Nanobody variants against a PemK/MazF family toxin

How can a binder suit a surface where positive charges, negative charges and hydrophobic side chains lie close together? That is the problem at this site on a type II toxin-antitoxin system PemK/MazF family toxin from Nocardioidaceae, since covering a charge strips away water and usually calls for a polar partner in return.

Target sequence: MDQKAARTAATKAFKAGGMPLRKGHHRLGDPKRDDIVWYIDLRAQAAGPSAPLRFEIGCWVAALNHPEPEGGPVDCPLLLDRPVASTTPAEMGEEVGELVGLVGDLDSVAALREALAEGALGRPLVDQSLRTLLDE

Starting nanobody (VHH) sequence: EVQLVESGGGLVQPGGSLTLSCAASGSFYSIIKMAWYRQAPGKKRELVAEIRDDGDTNYMDSVKGRFTISRDNAKNSVYLQMNSLRAEDTAVYYCAARIYFEGGIVERHWGQGTLVTVSS

Structure prediction before any mutation:
């Protein structure tokens, strides 16, 4: 898939799903108001216009009292990545819509704990402070 | 245990240059991101520059074009080349790393800091 076409389709779909770019990262929620804020970047796995793409997904959790994640997903206490399965821009739009729906439902610590227990987020990297919170 | 050790700080005149170095040592799986932060007296710690394991970089606006971050993955080291230094760059500079450990654990580790003073 042409990276430019993929990124254009993804950006449009993120914005339509309520995740516009905020300081270079697609953000769902407001760290000044919400318990859970999601950040998503679309990243290439290697250099070049045909390199495979992945979603880098981070979850910021207000209860941990961490600073806002300036680097987006990589600075969040929960971090995971998901290879892009789409092979066309139209498929990208659908794939992003599903991803936004998934994270949009996870708007509390309780919802996050349940989703992790059910394997809905796969096997994310988790900060020790978040792991402690979730094990309570 | 992970340890980050900074070096290269010192006193320099305005317009001068310094190279900061930071080496990570210890038992870990990989380093996702390395970064330089700085903190001037009475101010909040701020991100100066960062570099990902894939080489992607980001800089604060006021240092773009003057500072260059680089990393040597074989040495688990990060470098900050600081050129055209100004008095406003005076701060303690801290190395930071986001480190991936076995069992799905990720942590941020900090160095102890190295002082940079830009003064005539």
């Amino acid at each position: 898939m042409d990276q430019k076409a993929a990124r254009t389709a993804a950006t449009k779909a993120f914005k339509a799903g309520g995740m516009p770019l905020r300081k270079g990262h697609h953000r769902l929620g407001d760290p000044k108001r919400d318990d859970i804020v999601w950040y998503i970047d679309l990243r290439a796995q290697a250099a070049g216009p045909s390199a495979p793409l992945r979603f880098e997904i981070g979850c910021w959790v207000a209860a941990l009292n961490h600073p806002e994640p300036e680097g987006g997903p990589v600075d969040c206490p929960l971090l995971l990545d998901r290879p892009v399965a789409s092979t066309t821009p139209a498929e990208m739009g659908e794939e992003v819509g599903e991803l936004v729906g998934l994270v949009g439902d996870l708007d509390s610590v309780a919802a996050l704990r349940e989703a992790l227990a059910e394997g809905a987020l796969g096997r994310p990297l988790v900060d020790q402070s978040l792991r402690t919170l979730l094990d309570e | 245990e992970v340890q980050l050790v900074e070096s290269g700080g010192g006193l320099v005149q305005p317009g001068g240059s310094l190279t900061l170095s930071c080496a990570a040592s210890g038992s870990f799986y990989s380093i996702i991101k390395m970064a330089w932060y700085r903190q001037a007296p009475g101010k909040k710690r701020e991100l100066v520059a960062e570099i990902r394991d894939d080489g992607d970089t980001n800089y604060m606006d006021s240092v773009k074009g003057r500072f260059t971050i680089s990393r040597d993955n074989a040495k688990n080291s990060v470098y900050l080349q600081m050129n055209s230094l100004r008095a406003e760059d005076t701060a303690v500079y801290y190395c930071a790393a986001r480190i991936y450990f076995e069992g799905g654990i990720v942590e941020r580790h900090w160095g102890q800091g190295t002082l940079v003073t830009v003064s005539s």

All structures and outcomes here are computed predictions, and real binding may differ. Each design is made from and compared with the template, the highest-ranking design so far. Numbering is sequential along each chain. Replacements are always in the binder, and target residues are identified as such.

1. What does R52E do in CDR2, where Arg52 forms a salt bridge with target Glu56, rests against target Arg43 and Val74, and lies near target Arg54? The design ranks far lower, with no reliable pose. Although the neighboring target arginines might seem to invite an acid, losing the bridge and facing another carboxylate probably cost more.

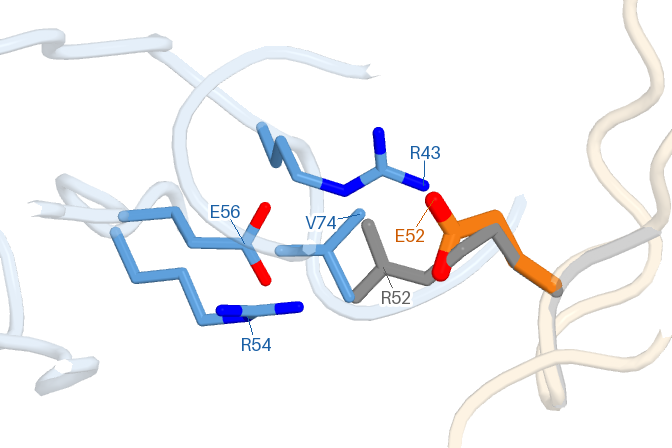
R52E is laid onto the template's pose, with the old side chain gray, the new one orange, and target Arg43, Arg54, Glu56 and Val74 blue. Throughout, dashed lines are the polar contacts of just the one model drawn; the discussion ignores those that don't recur across predictions.

2. How does R52S+D54I fare, replacing both Arg52 and its CDR2 neighbor Asp54, which pairs with target Arg43? It ranks much lower, and the binder's placement is uncertain. Two salt-bridging side chains go at once, so neither replacement can be singled out.

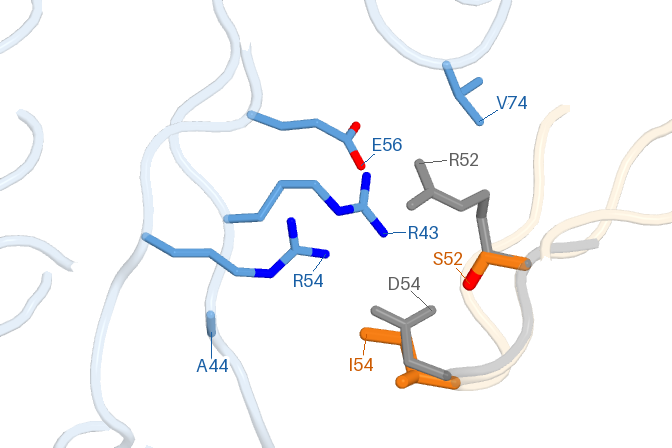
R52S+D54I is overlaid on the template's pose near target Arg43, Glu56 and Val74.

3. What follows from D54Q+I105W, which alters that same partner of target Arg43 and the CDR3 isoleucine lying against target Arg131? The result ranks far lower and lacks a dependable pose. Lost charge, added bulk or both could be responsible.

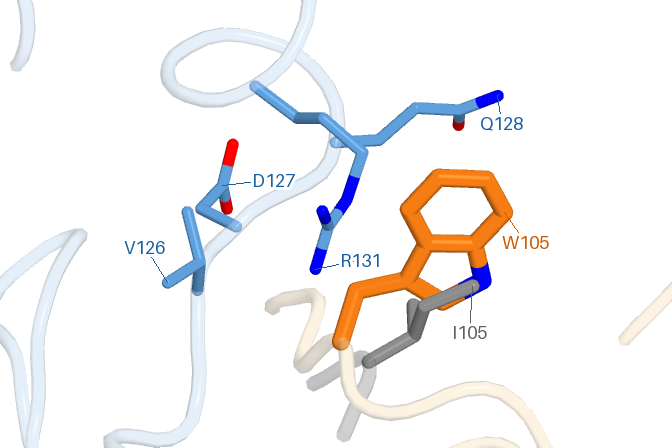
I105W is shown with target Val126, Asp127, Gln128 and Arg131.

4. Asp56 in CDR2 also forms a salt bridge with target Arg43, so where does D56W stand? It ranks far below the template, and no convincing complex emerges. The large indole may be hard to accommodate, so this need not mean that the charge is essential.

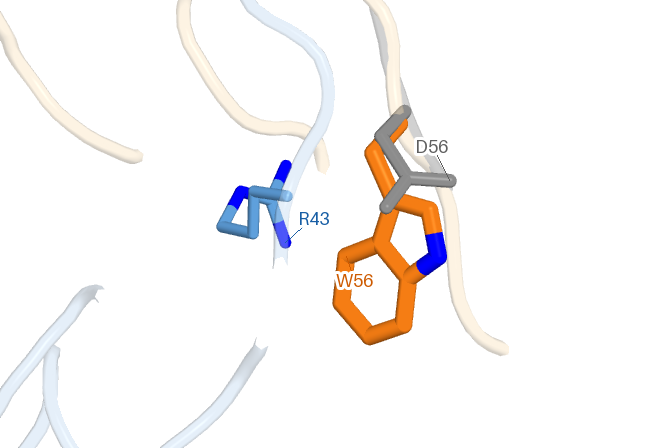
D56W is placed on the template's pose beside target Arg43.

5. What happens when R52A shortens the side chain that reaches target Glu56, Arg43 and Val74? The design ranks much lower, without a settled pose. Alanine adds neither bulk nor charge, which suggests that the arginine's own contacts matter.

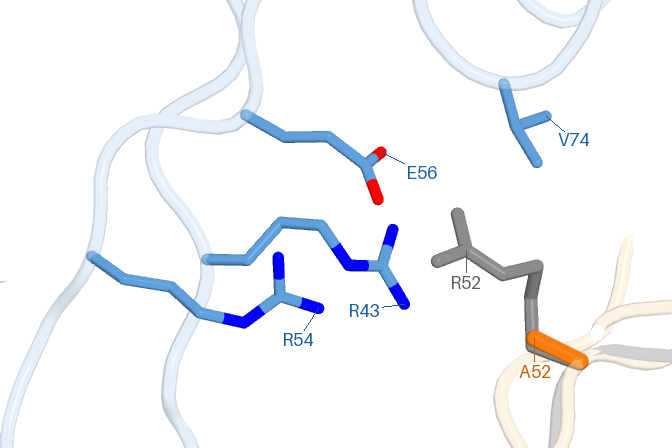
R52A is overlaid on the template's pose among target Arg43, Arg54, Glu56 and Val74.

6. Glu107 in CDR3 only grazes target Gln128, so what does E107S do? This design ranks higher and becomes the template. Ser107 merely brushes target Asp127, and the contacts do not explain the gain, though removing a negative charge near that aspartate may help.

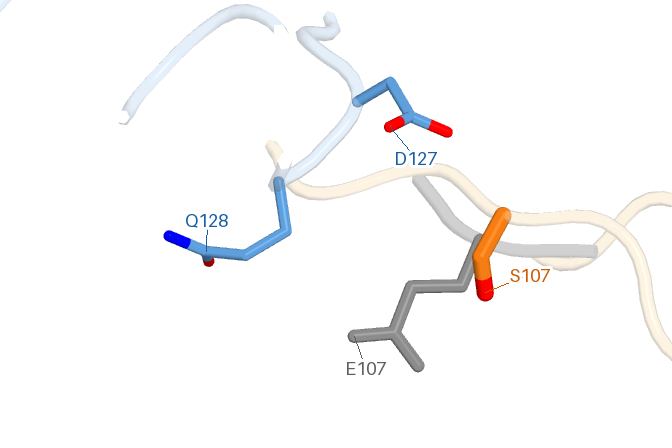
E107S appears beside target Asp127 and Gln128.

7. How does R52W+S107R compare, changing the partner of target Glu56 and the serine near target Asp127? It ranks far lower, with no trustworthy placement. Losing Arg52 is a plausible cause, while the effect of Arg107 cannot be separated out.

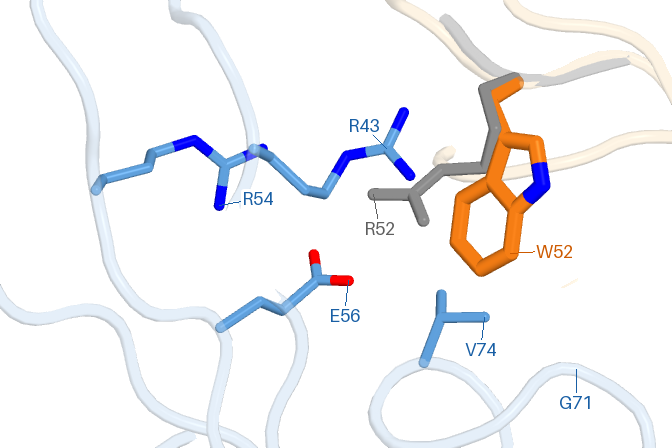
R52W is laid onto the template's pose near target Arg43, Glu56, Gly71 and Val74.

8. What comes of D54M+R108K, given that Asp54 pairs with target Arg43 and CDR3 Arg108 with target Asp75? The design ranks much lower and has no reliable pose. Lysine keeps the positive charge with a different reach, whereas methionine removes a negative one, but which matters is unresolved.

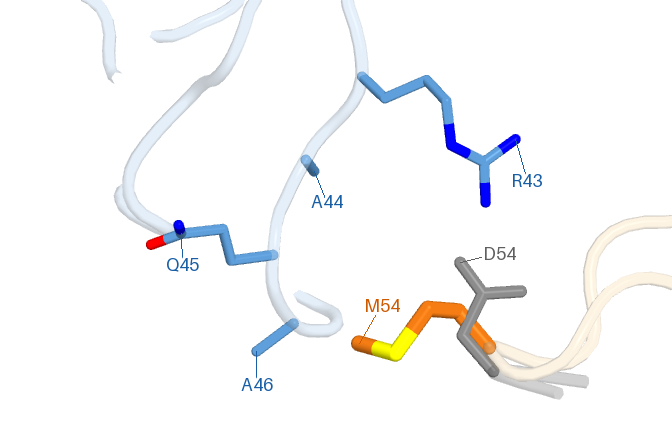
D54M is shown with target Arg43, Ala44, Gln45 and Ala46.

9. Where does S107Y rank, putting an aromatic ring where serine lightly touches target Asp127? It ranks lower. Tyr107 still makes only glancing contact, while binder Val106 loses its packing and backbone hydrogen bond with target Val126. The ring probably disturbs the adjoining stretch of CDR3.

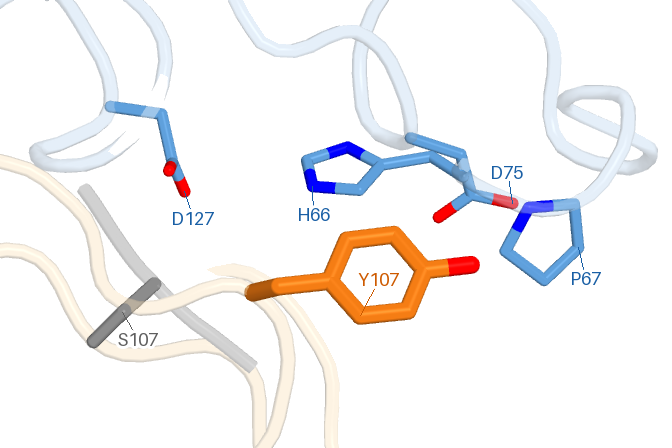
S107Y appears with target His66, Pro67, Asp75 and Asp127.

10. What does V106L do in CDR3, where valine lies against target Leu125 and Val126 and shares a backbone hydrogen bond with the latter? The design ranks higher, and Leu106 is carried forward. It keeps those contacts and also reaches target Leu79 and Asp127, probably filling this largely hydrophobic patch better. Elsewhere, binder Arg98 gains packing against target Val74, and the backbone of binder Gly104 bonds to target Arg131.

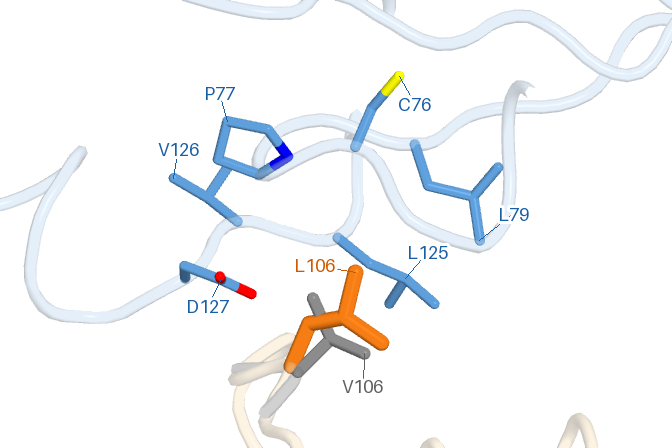
V106L is shown among target Leu79, Leu125, Val126 and Asp127.

11. Arg98 in CDR3 hydrogen-bonds to the backbone of target Val74 and Cys76, leans on that valine, and pairs with target Asp127; how does R98W fare? It ranks far lower, leaving the pose uncertain. A neutral indole presumably cannot reproduce this network of charge and hydrogen bonds.

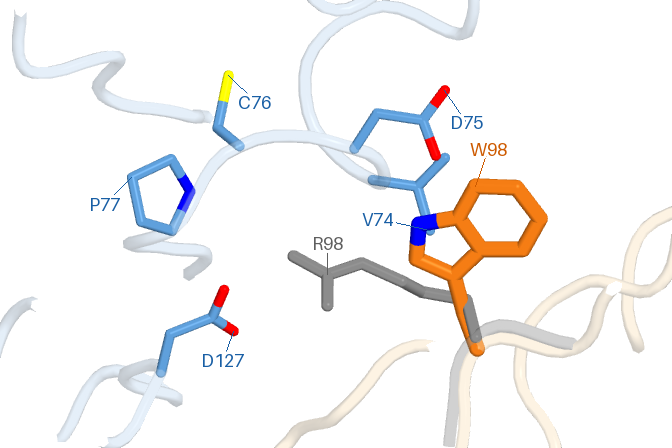
R98W is overlaid on the template's pose near target Val74, Cys76 and Asp127.

12. What about R98E, which puts an acid amid the same contacts? This too ranks far lower, without a dependable pose. Glutamate cannot donate hydrogen bonds to backbone carbonyls and probably repels target Asp127.

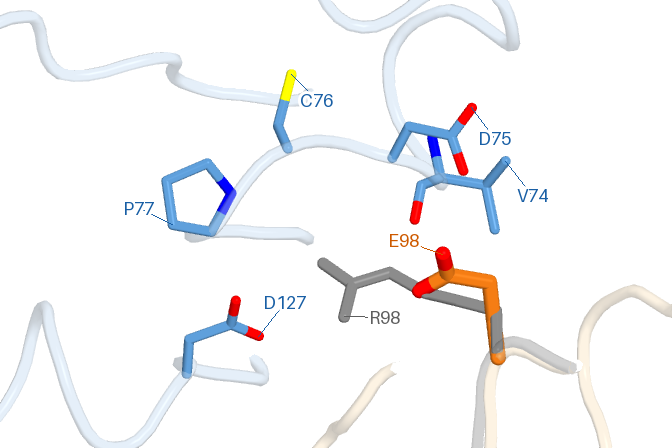
R98E is placed on the template's pose near target Val74, Cys76 and Asp127.

13. How does I32L+R108W compare, when CDR1 Ile32 touches target Val74 and Arg108 forms a salt bridge with target Asp75? It ranks higher, and both replacements enter the template. Leu32 still meets the valine and Trp108 lies against the aspartate, though binder Gly104 loses its bond to target Arg131. Packing may compensate for the lost bridge, but neither replacement can be credited alone.

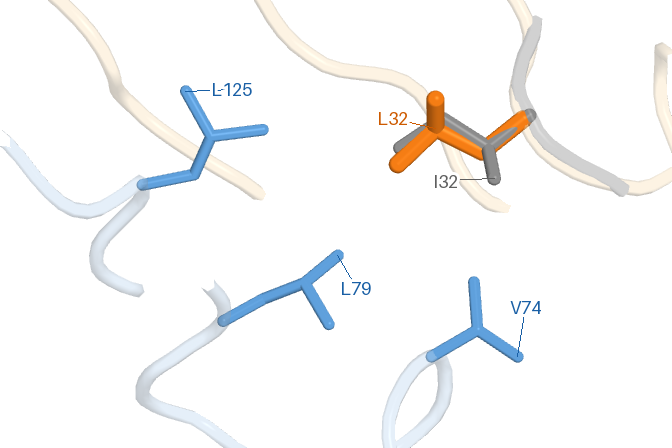
I32L appears with target Val74, Leu79 and Leu125.

14. What follows from I105T+L106I, where Ile105 now only skims target Val126, Gln128 and Arg131, and Leu106 meets target Leu79, Leu125 and Asp127? The rank is about the same, and the template stays. Thr105 and the Gly104 backbone hydrogen-bond to target Arg131, while Ile106 keeps its backbone bond and trades packing with target Leu79 for target Val126. Gains and losses may cancel.

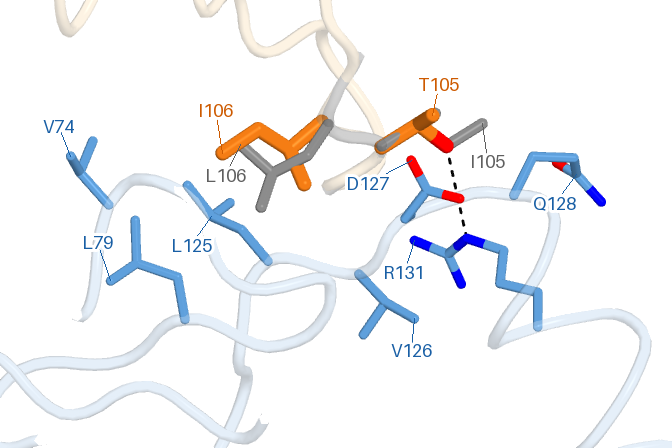
I105T+L106I is shown with target Leu79, Leu125, Val126 and Arg131.

15. Asp56 pairs with target Arg43, and CDR3 Gly104 bonds backbone to backbone with target Val126; what does D56M+G104F do? It ranks roughly level and is not carried forward. Met56 has no lasting target contact, and binder Leu106 no longer rests on target Asp127. Phe104 keeps the backbone bond, adds one to target Arg131 and covers target Arg123 and Leu125. Either the Asp56 bridge is dispensable or the new contacts seem to offset its loss.

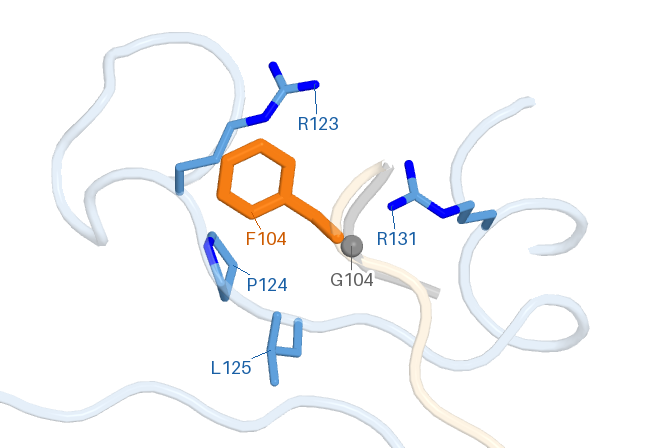
G104F appears beside target Arg123, Pro124, Leu125 and Arg131.

16. Where does R52Y stand, replacing the arginine that pairs with target Glu56 and touches target Arg43 and Val74? It ranks far lower. Tyr52 keeps both packing contacts and hydrogen-bonds to the backbone of target Gly71, while binder Asp53 pairs with target Arg54. These apparently cannot substitute for the bridge to target Glu56.

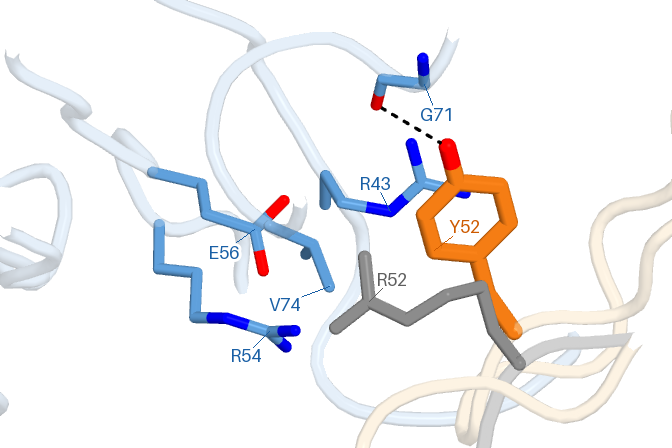
R52Y is shown among target Arg43, Arg54, Glu56, Gly71 and Val74.

17. What comes of D54Y+G103D, given that Asp54 pairs with target Arg43 and the backbone of CDR3 Gly103 bonds to target Arg131? The design ranks higher and becomes the template. Tyr54 spreads over target Arg43, Ala44 and Gln45, binder Asp53 takes up a bridge to that arginine, and Asp103 keeps the backbone bond. Binder Ile105 and Leu106 gain packing with target Gln128 and Val126, respectively, and binder Arg52 is no longer close to target Arg54. Broader packing with charge pairing preserved may explain the gain, which belongs to the two replacements together.

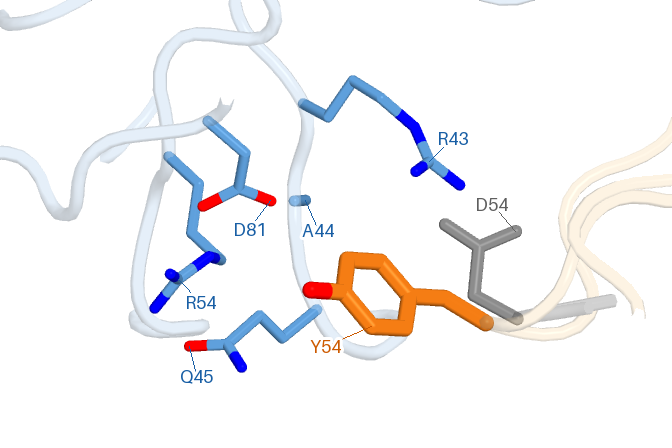
D54Y appears with target Arg43, Ala44, Gln45 and Arg54.

18. How does R52S+Y54W fare, changing the partner of target Glu56 and the ring over target Arg43, Ala44 and Gln45? It ranks much lower. Trp54 keeps the ring's contacts and adds target Arg54, but Ser52 makes no stable contact. Binder Asp53 loses its bridge, and binder Trp108 its packing with target Asp75. The missing arginine is again the likeliest cause.

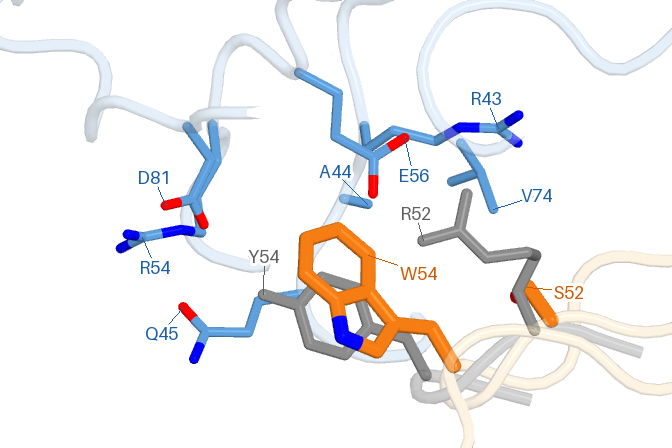
R52S+Y54W is shown with target Arg43, Gln45, Arg54, Glu56 and Val74.

Design 17 is the best overall and ranks far higher than the start, with a confidently predicted interface. It carries I32L+D54Y+G103D+V106L+E107S+R108W.

Its sequence: EVQLVESGGGLVQPGGSLTLSCAASGSFYSILKMAWYRQAPGKKRELVAEIRDYGDTNYMDSVKGRFTISRDNAKNSVYLQMNSLRAEDTAVYYCAARIYFEDGILSWHWGQGTLVTVSS

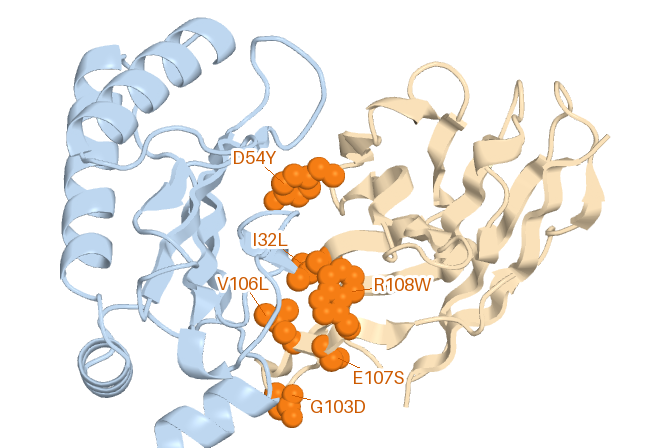
The final complex shows the target in pale blue and the binder in pale orange, with side chains that differ from the start as orange spheres.

Against this target, the predictions favor two binder arginines above all: Arg52, paired with target Glu56, and Arg98, linking target Asp127 with the backbone of target Val74 and Cys76. Every design that replaces either ranks far lower. Around them, binder Asp53 and Asp56 pair with target Arg43, and binder Lys33 with target Asp75.

The predictions also favor hydrophobic packing beside these charges. Binder Leu106 reaches target Leu79 and Leu125, binder Tyr100 also meets the latter, and an aliphatic side chain at binder position 32 covers target Val74. The backbone at binder positions 104 and 106 bonds to target Val126, and a small, neutral serine is the preferred residue among those tried at 107. Aromatic rings can stand in for salt bridges at binder positions 54 and 108, although each is tested only alongside another replacement. The changes to avoid in the binder are loss of either central arginine, tryptophan at 56 and a bulky ring at 107.